Our target is a DUF2383 domain-containing protein from Alteromonas, and the sequence used here may be just one domain of it.

Target sequence: MYSLSPVGKITDIVKKLKSGIHFYATAIEKVSAPNCQAMFRRMWEEKQRAVKTLIPLSELDADEAESASSNCIDFQRIYTKLLGAISDDKDCTYVKQLIEVEETILHTIDDALNENLSSENASSLRLVRTRTQQCHDEMLSLYNASDPRLA

We start from this 66-residue minibinder: SSEIEEYLNTLPPEIAEYAREAVEFFRSLPLSEARRLIEEGMEGFPEEVKQILRRIYYLVVKEKLQ

Here is the predicted structure of the unmutated complex.
């Protein structure tokens, strides 16, 4: 039974945030509705800020994780393009998938907050969690206001 | 290979365009890295996308081993 150290859990959060940044970047390029594009750009910026907040608390400053490698980035771009291409409602599909990305980040943060963290690390994680929850709730509100059956 | 082209021709044009990008991507990778991405890098992907990527992976592996 292997569990990550507190620093290892923060490192995992940073990796998931970086993966989300690349997903947002491709979705911004592919989404058709200007309001969705603007929303994704704001959330892309929030993920960038979250990384800047957490990366000093992680192990990534000396060794970049495999999820941030060139191959992982290229694979994510191809996946996101295929996802849009199979979709009848590309914009709705991107919103739904990005809600899941934000939920994964939130769950990973909650797992880390269950650890015995320094007050500084816990405060930083709670700040990022608050900002991530806001992104999630804004996208979920947009998704629920839409009728996916008509899209 | 003609088998890869035949598969791509079964796909709708927009899907085929990005599937072709996936072919070139897997061609550029060591087999072990391509396998890792297929086995470990598709968590949460819709099944339809997974099947397209798996099929491309297997065809590229077949091409490389010939």
């Amino acid at each position: 039974m292997y569990s990550l150290s507190p620093v290892g859990k923060i490192t995992d959060i940073v990796k998931k945030l970086k993966s989300g940044i690349h997903f947002y970047a491709t979705a911004i390029e592919k989404v058709s509705a200007p309001n969705c594009q603007a929303m994704f750009r704001r959330m892309w910026e929030e993920k960038q800020r979250a990384v800047k907040t957490l990366i000093p608390l992680s192990e990534l400053d000396a060794d970049e994780a495999e999820s941030a490698s060139s191959n992982c980035i290229d694979f994510q771009r191809i996946y996101t393009k295929l996802l849009g291409a199979i979709s009848d409602d590309k914009d709705c599909t991107y919103v739904k998938q990005l809600i899941e990305v934000e939920e994964t980040i939130l769950h990973t943060i909650d797992d880390a907050l269950n650890e015995n963290l320094s007050s500084e690390n816990a405060s930083s994680l709670r700040l990022v969690r608050t900002r991530t929850q806001q992104c999630h709730d804004e996208m979920l509100s947009l998704y629920n206001a839409s009728d996916p059956r008509l899209a | 290979s003609s088998e890869i082209e035949e598969y791509l021709n079964t796909l709708p044009p927009e899907i085929a365009e990005y599937a072709r990008e996936a072919v070139e991507f897997f061609r550029s990778l060591p087999l072990s890295e391509a396998r890792r991405l297929i086995e470990e890098g598709m968590e949460g992907f819709p099944e339809e996308v997974k099947q397209i990527l798996r099929r491309i992976y297997y065809l590229v592996v077949k091409e490389k081993l010939q």

The site lies mainly along a helical stretch of the target, from N71 to I86. There, the aromatic and aliphatic residues F75, I78, Y79, L82, L83 and I86 sit beside the charged D74, R77 and K81. Every structure and binding effect we discuss is a computed estimate, presumably reasonable, but not a measurement.

## V49I

We begin with V49I, in the binder's fourth helix, and predicted binding is essentially unchanged. Valine lies against target Y79, L82 and I86. Isoleucine, one carbon larger, also reaches L83, but to no evident benefit, so we keep the starting design.

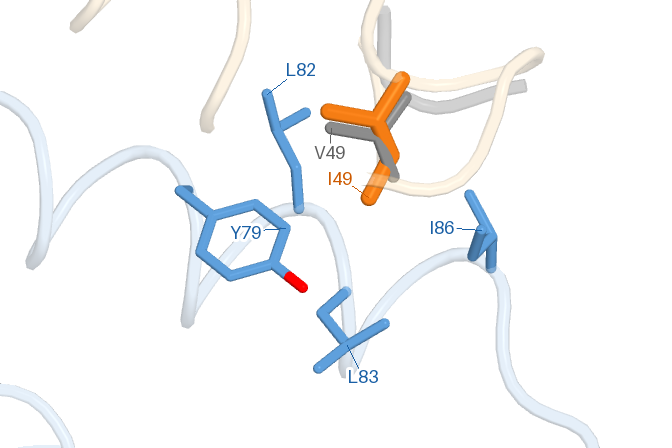
V49I, with the old side chain in gray, the new one in orange, and target Y79, L82, L83 and I86 in blue. In every panel, a dashed line is a polar contact in that particular model; only those that persist from model to model count as bonds in the text.

## I15V

For I15V, in the second helix, the predicted effect is neutral. The shorter valine still covers target A85 and I86, so the extra carbon seems dispensable. The starting design remains the running best.

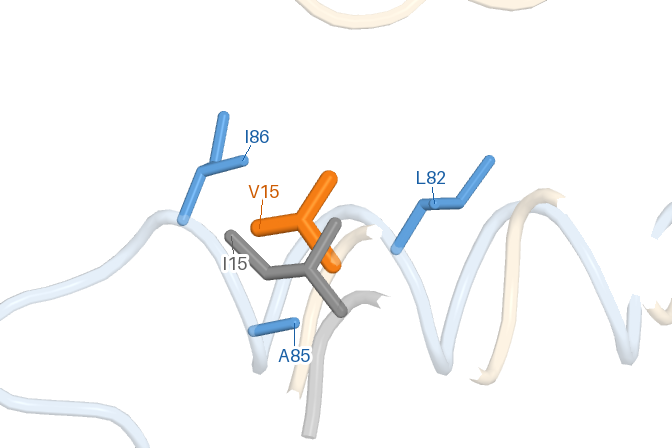
I15V beside target L82, A85 and I86.

## Y18D/E33V/K64R

The variant Y18D/E33V/K64R is predicted to bind more tightly. In the second helix, tyrosine 18 hydrogen-bonds to target K30 and rests against K81, L82 and A85. Aspartate gives up K30 and A85, but pairs its negative charge with K81.

Binder position 33 only grazes target N71 either way, and position 64 has no lasting contact. Elsewhere, binder I52 meets target L82, while binder E14 loses its salt bridge to target K90. This variant alone cannot tell us which swap matters, and all three enter the running best.

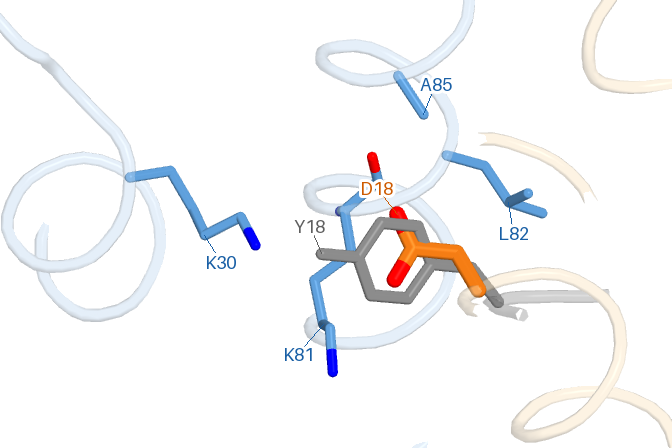
Y18D among target K30, K81, L82 and A85.

## I15D/F25N/G44S

With I15D/F25N/G44S we get a large predicted loss. In the running best, binder I15 covers target A85 and I86, binder F25 lies across target D74, F75 and I78, and the loop glycine hardly reaches the target. The variant cannot be placed reliably. Making two hydrophobic contact residues polar is a plausible cause, though we cannot separate the swaps.

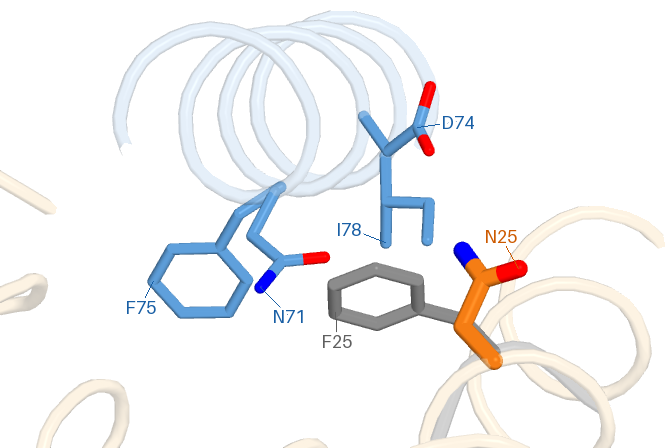
F25N laid onto the earlier design's pose, with target N71, D74, F75 and I78.

## D18Y

D18Y restores the original tyrosine, and the predicted effect is negative. The hydrogen bond to target K30 and the contact with A85 return, but the K81 salt bridge goes, and binder I52 leaves target L82. Because binder V33 and R64 stay, this isolates position 18: the prediction prefers aspartate, and we keep it.

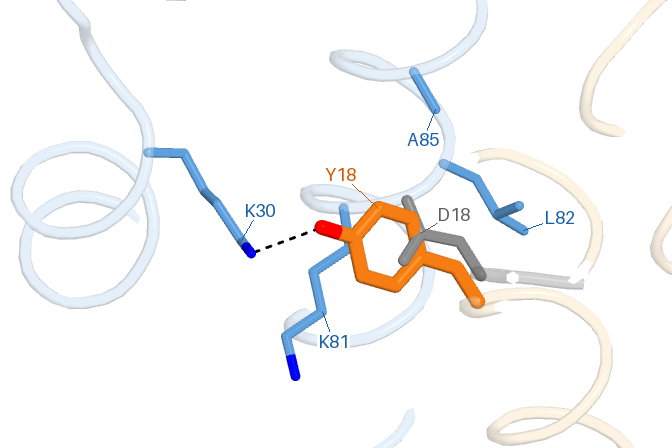
D18Y with target K30, K81, L82 and A85.

## E21R/F26K/L53Y

E21R/F26K/L53Y is expected to be a much weaker binder. No dependable complex emerges, so we reason from the old contacts. Arginine reverses the charge that binder E21 offers target K81. Lysine puts a charge near target F75, and tyrosine brings bulk and a hydroxyl where binder L53 meets target F75 and L82. Any of these could contribute.

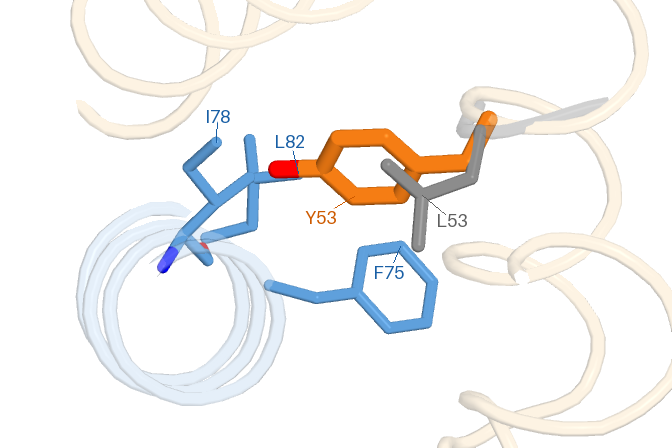
L53Y superimposed on the earlier design's pose, with target F75, I78 and L82.

## E14Q/F25R/L53W

Next comes E14Q/F25R/L53W, which is predicted to bind far more weakly. Its placement is also uncertain. Binder E14 only brushes target A85, so suspicion falls on the other swaps: arginine replaces a ring lying on target F75 and I78, and tryptophan may be too large for the space by F75 and L82.

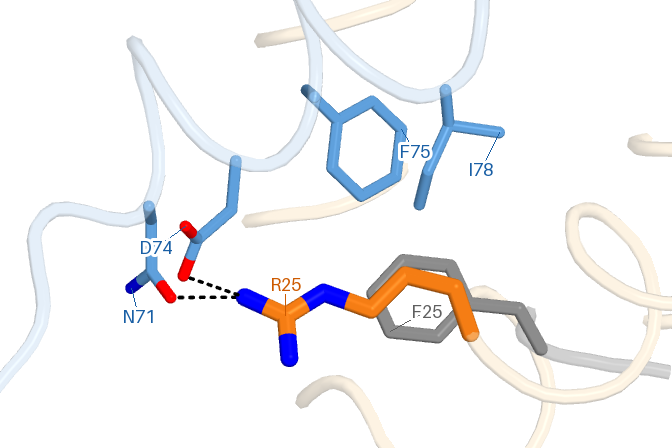
F25R near target N71, D74, F75 and I78.

## A22F

A22F, in the second helix, gives a predicted loss. Alanine scarcely reaches target I78, whereas phenylalanine touches F75, I78, Y79 and L82, and binder E21 gains contacts too. However, binder I52 and L53 both lose target L82. The ring may be displacing existing packing, so touching more of the target need not help.

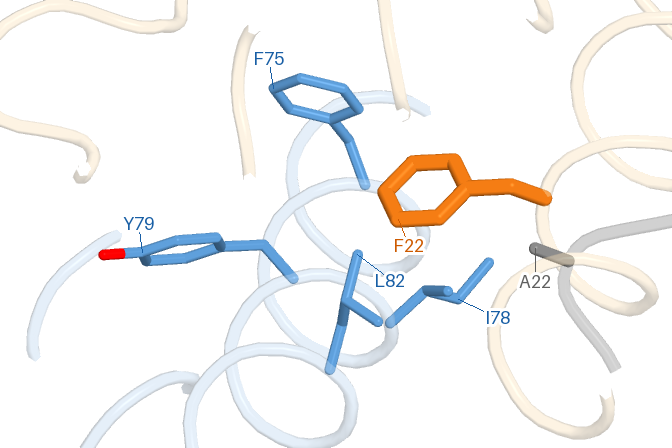
A22F facing target F75, I78, Y79 and L82.

## I15V with D18, V33 and R64

I15V returns on the current running best, and predicted binding holds steady. Valine keeps target A85 and I86, and binder E14 regains its salt bridge to target K90 without apparent benefit. We stay with isoleucine.

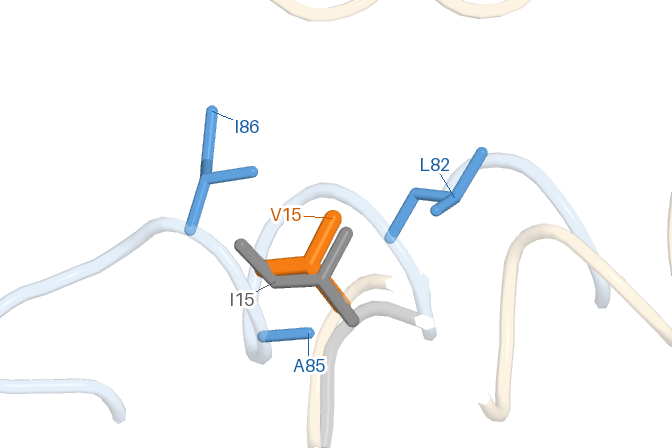
I15V alongside target L82, A85 and I86.

## P46L

P46L, in the loop before the fourth helix, brings a large predicted gain. Proline rests on target Y79 and L83. Leucine keeps L83, and its backbone now hydrogen-bonds to Y79. Proline has no amide hydrogen and restricts the backbone, so replacing it plausibly lets the loop make this bond.

The interface shifts elsewhere too. Binder E21 adds a salt bridge to target R77 and settles against I78 and K81. Binder I15 loses target A85, and binder E48 and V49 lose target I86. Leucine joins the running best.

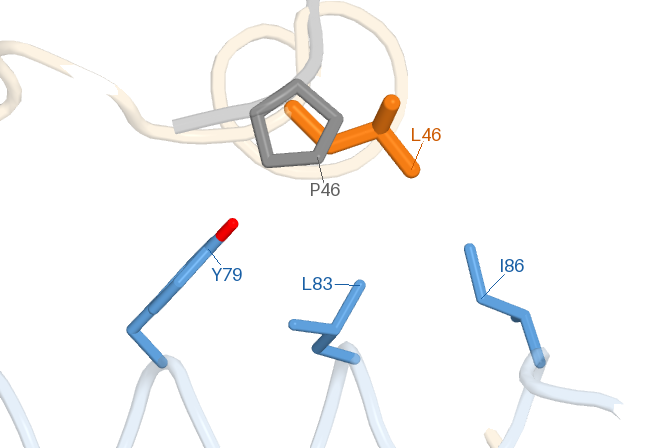
P46L with target Y79, L83 and I86, the old binder laid onto the new pose.

## G41F

For G41F, in the third helix, the predicted effect is strongly negative. Glycine just skims target F75, while phenylalanine presses on C72 and F75. New contacts appear elsewhere, but binder D18 loses its salt bridge, and binder E21 and V33 lose target I78 and N71, respectively. Perhaps the ring fits only by shifting the binder.

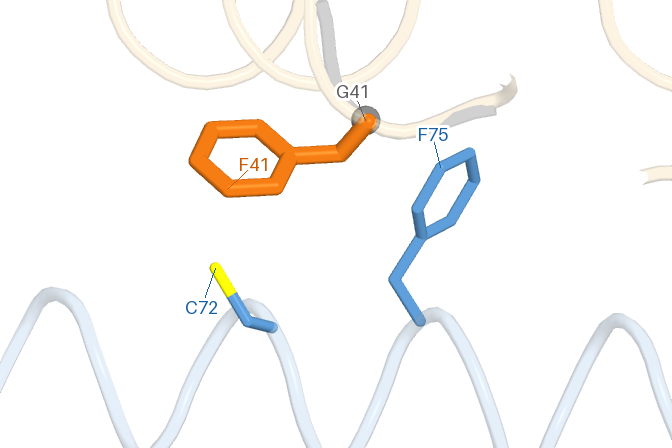
G41F by target C72 and F75, with the old binder overlaid on the new pose.

## L46F

L46F is expected to bind about as well as the running best. The backbone bond to target Y79 and the contact with L83 persist, and the ring adds I86. This suggests that the backbone matters more here than the choice of hydrophobic side chain. Leucine stays.

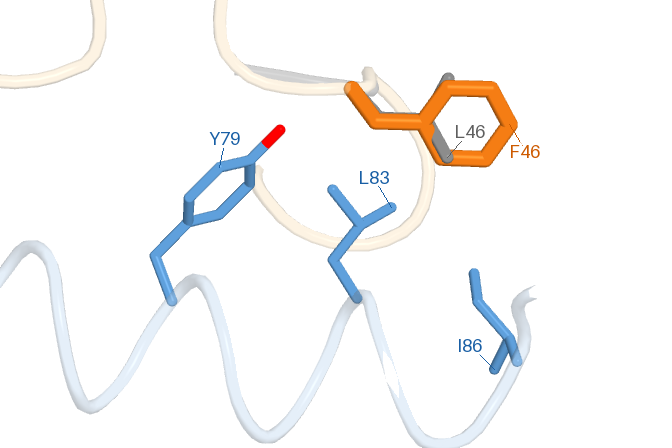
L46F next to target Y79, L83 and I86.

## V49I with L46

V49I, now beside the altered loop, yields no appreciable predicted change. Isoleucine retains target Y79, L82 and L83 and extends to I86. Either branched side chain seems to serve, and we keep valine.

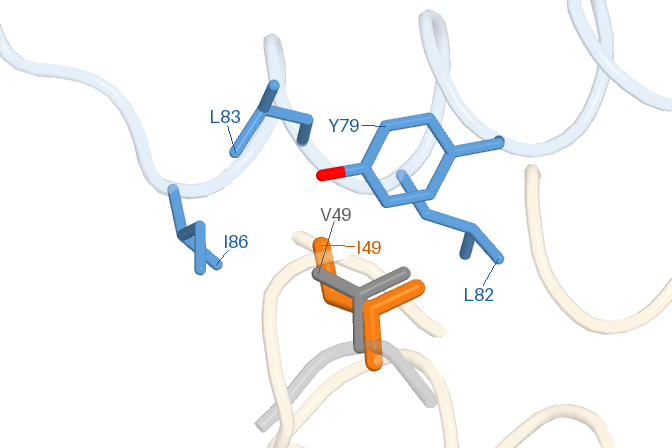
V49I against target Y79, L82, L83 and I86.

## F45N

The loop swap F45N is predicted to bind more weakly. Phenylalanine nestles against target F75 and Y79, whereas asparagine makes no persistent contact. Binder L46 and V49 pick up target I86, but apparently this cannot replace the aromatic packing.

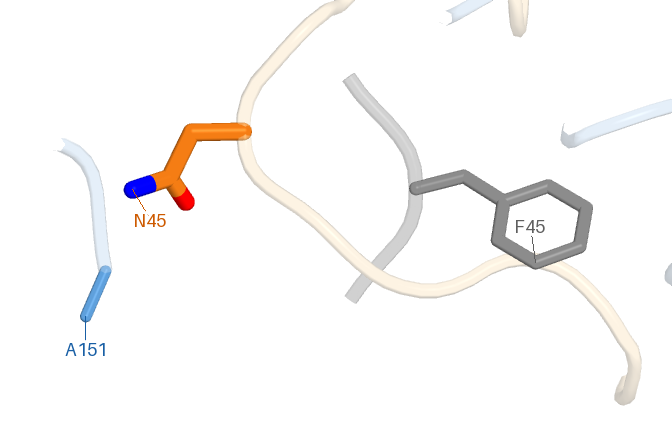
F45N with target A151, the old binder placed onto the new pose.

## I15K

I15K produces a large predicted loss. Lysine still touches target I86 and adds A85, so the local contacts alone don't explain it. A charge may be costly on this nonpolar patch, and the salt bridges from binder D18 to target K81 and binder E21 to target R77 also disappear.

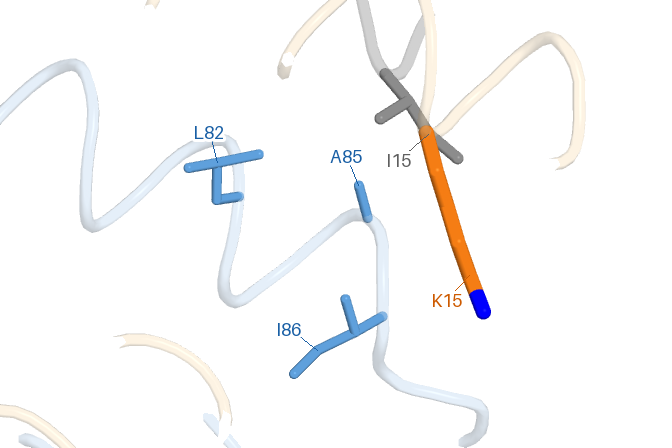
I15K near target L82, A85 and I86.

## D18N/L46M/L53F

Taken together, D18N/L46M/L53F has a neutral predicted effect. Asparagine stays against target K81 and L82 without the salt bridge, and methionine preserves the backbone bond to Y79. Phenylalanine keeps target F75 and L82 and adds I78 and Y79. Gains and losses may cancel, or each swap may be harmless. The running best stands.

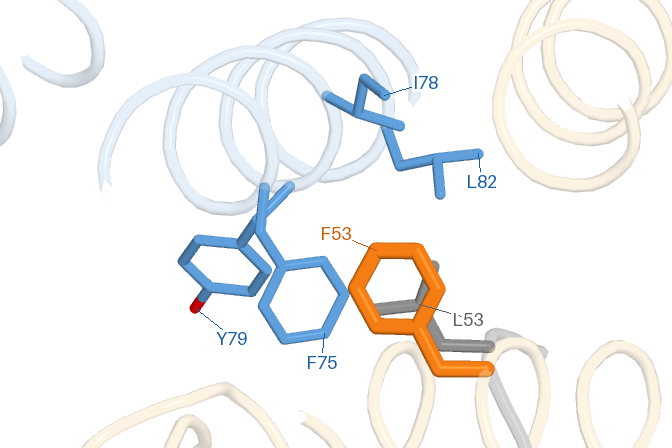
L53F among target F75, I78, Y79 and L82.

## L37Q

With L37Q, in the third helix, we expect a much weaker binder. Leucine covers target C72 and F75, while glutamine keeps only F75. Binder E21 also loses its bridge to target R77, and binder V33 leaves target N71. A polar amide probably suits this hydrophobic spot poorly.

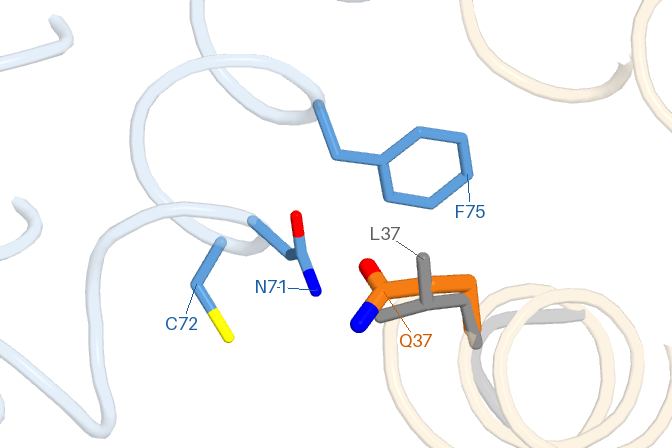
L37Q with target N71, C72 and F75, the old binder superimposed on the new pose.

## E21L

E21L is predicted to bind much more weakly. Glutamate bridges target R77 and K81 and leans on I78, while the leucine variant has no trustworthy placement. Leucine could offer packing but cannot pair with those charges, which suggests that the carboxylate is what matters.

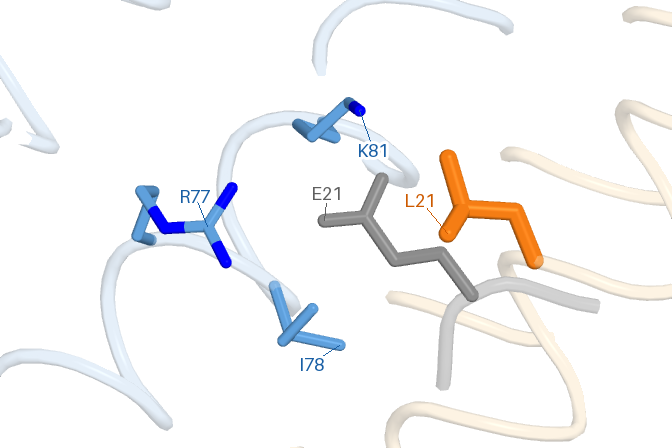
E21L laid onto the earlier design's pose, with target R77, I78 and K81.

## What this target wants

The best design overall carries Y18D/E33V/P46L/K64R. It is predicted to bind far more tightly than the start, with a confidently modelled interface.

Final sequence: SSEIEEYLNTLPPEIAEDAREAVEFFRSLPLSVARRLIEEGMEGFLEEVKQILRRIYYLVVKERLQ

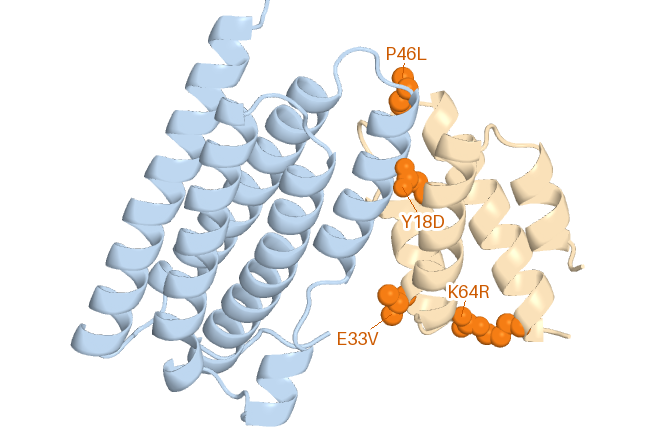
The final complex, with the target in pale blue, the binder in pale orange and side chains that differ from the start as orange spheres.

The predictions favor a hydrophobic face over target F75, Y79 and L82, built from binder F25, L37, F45, V49 and L53. Single swaps support leucine at 37 and phenylalanine at 45 over polar amides, while the evidence at 25 and 53 comes only from combined swaps. Valine and isoleucine both serve at binder positions 15 and 49.

Beside that face, they favor glutamate at binder position 21, opposite target R77 and K81, and aspartate over tyrosine at binder position 18, where asparagine may also do. At binder position 46 they favor a backbone that can hydrogen-bond to target Y79, as seen with leucine, phenylalanine and, in combination, methionine.

On the binder, then, the predictions argue against proline at 46, lysine at 15, removing the acid at 21, polar residues in the hydrophobic face, and bulky rings in place of the small A22 and G41.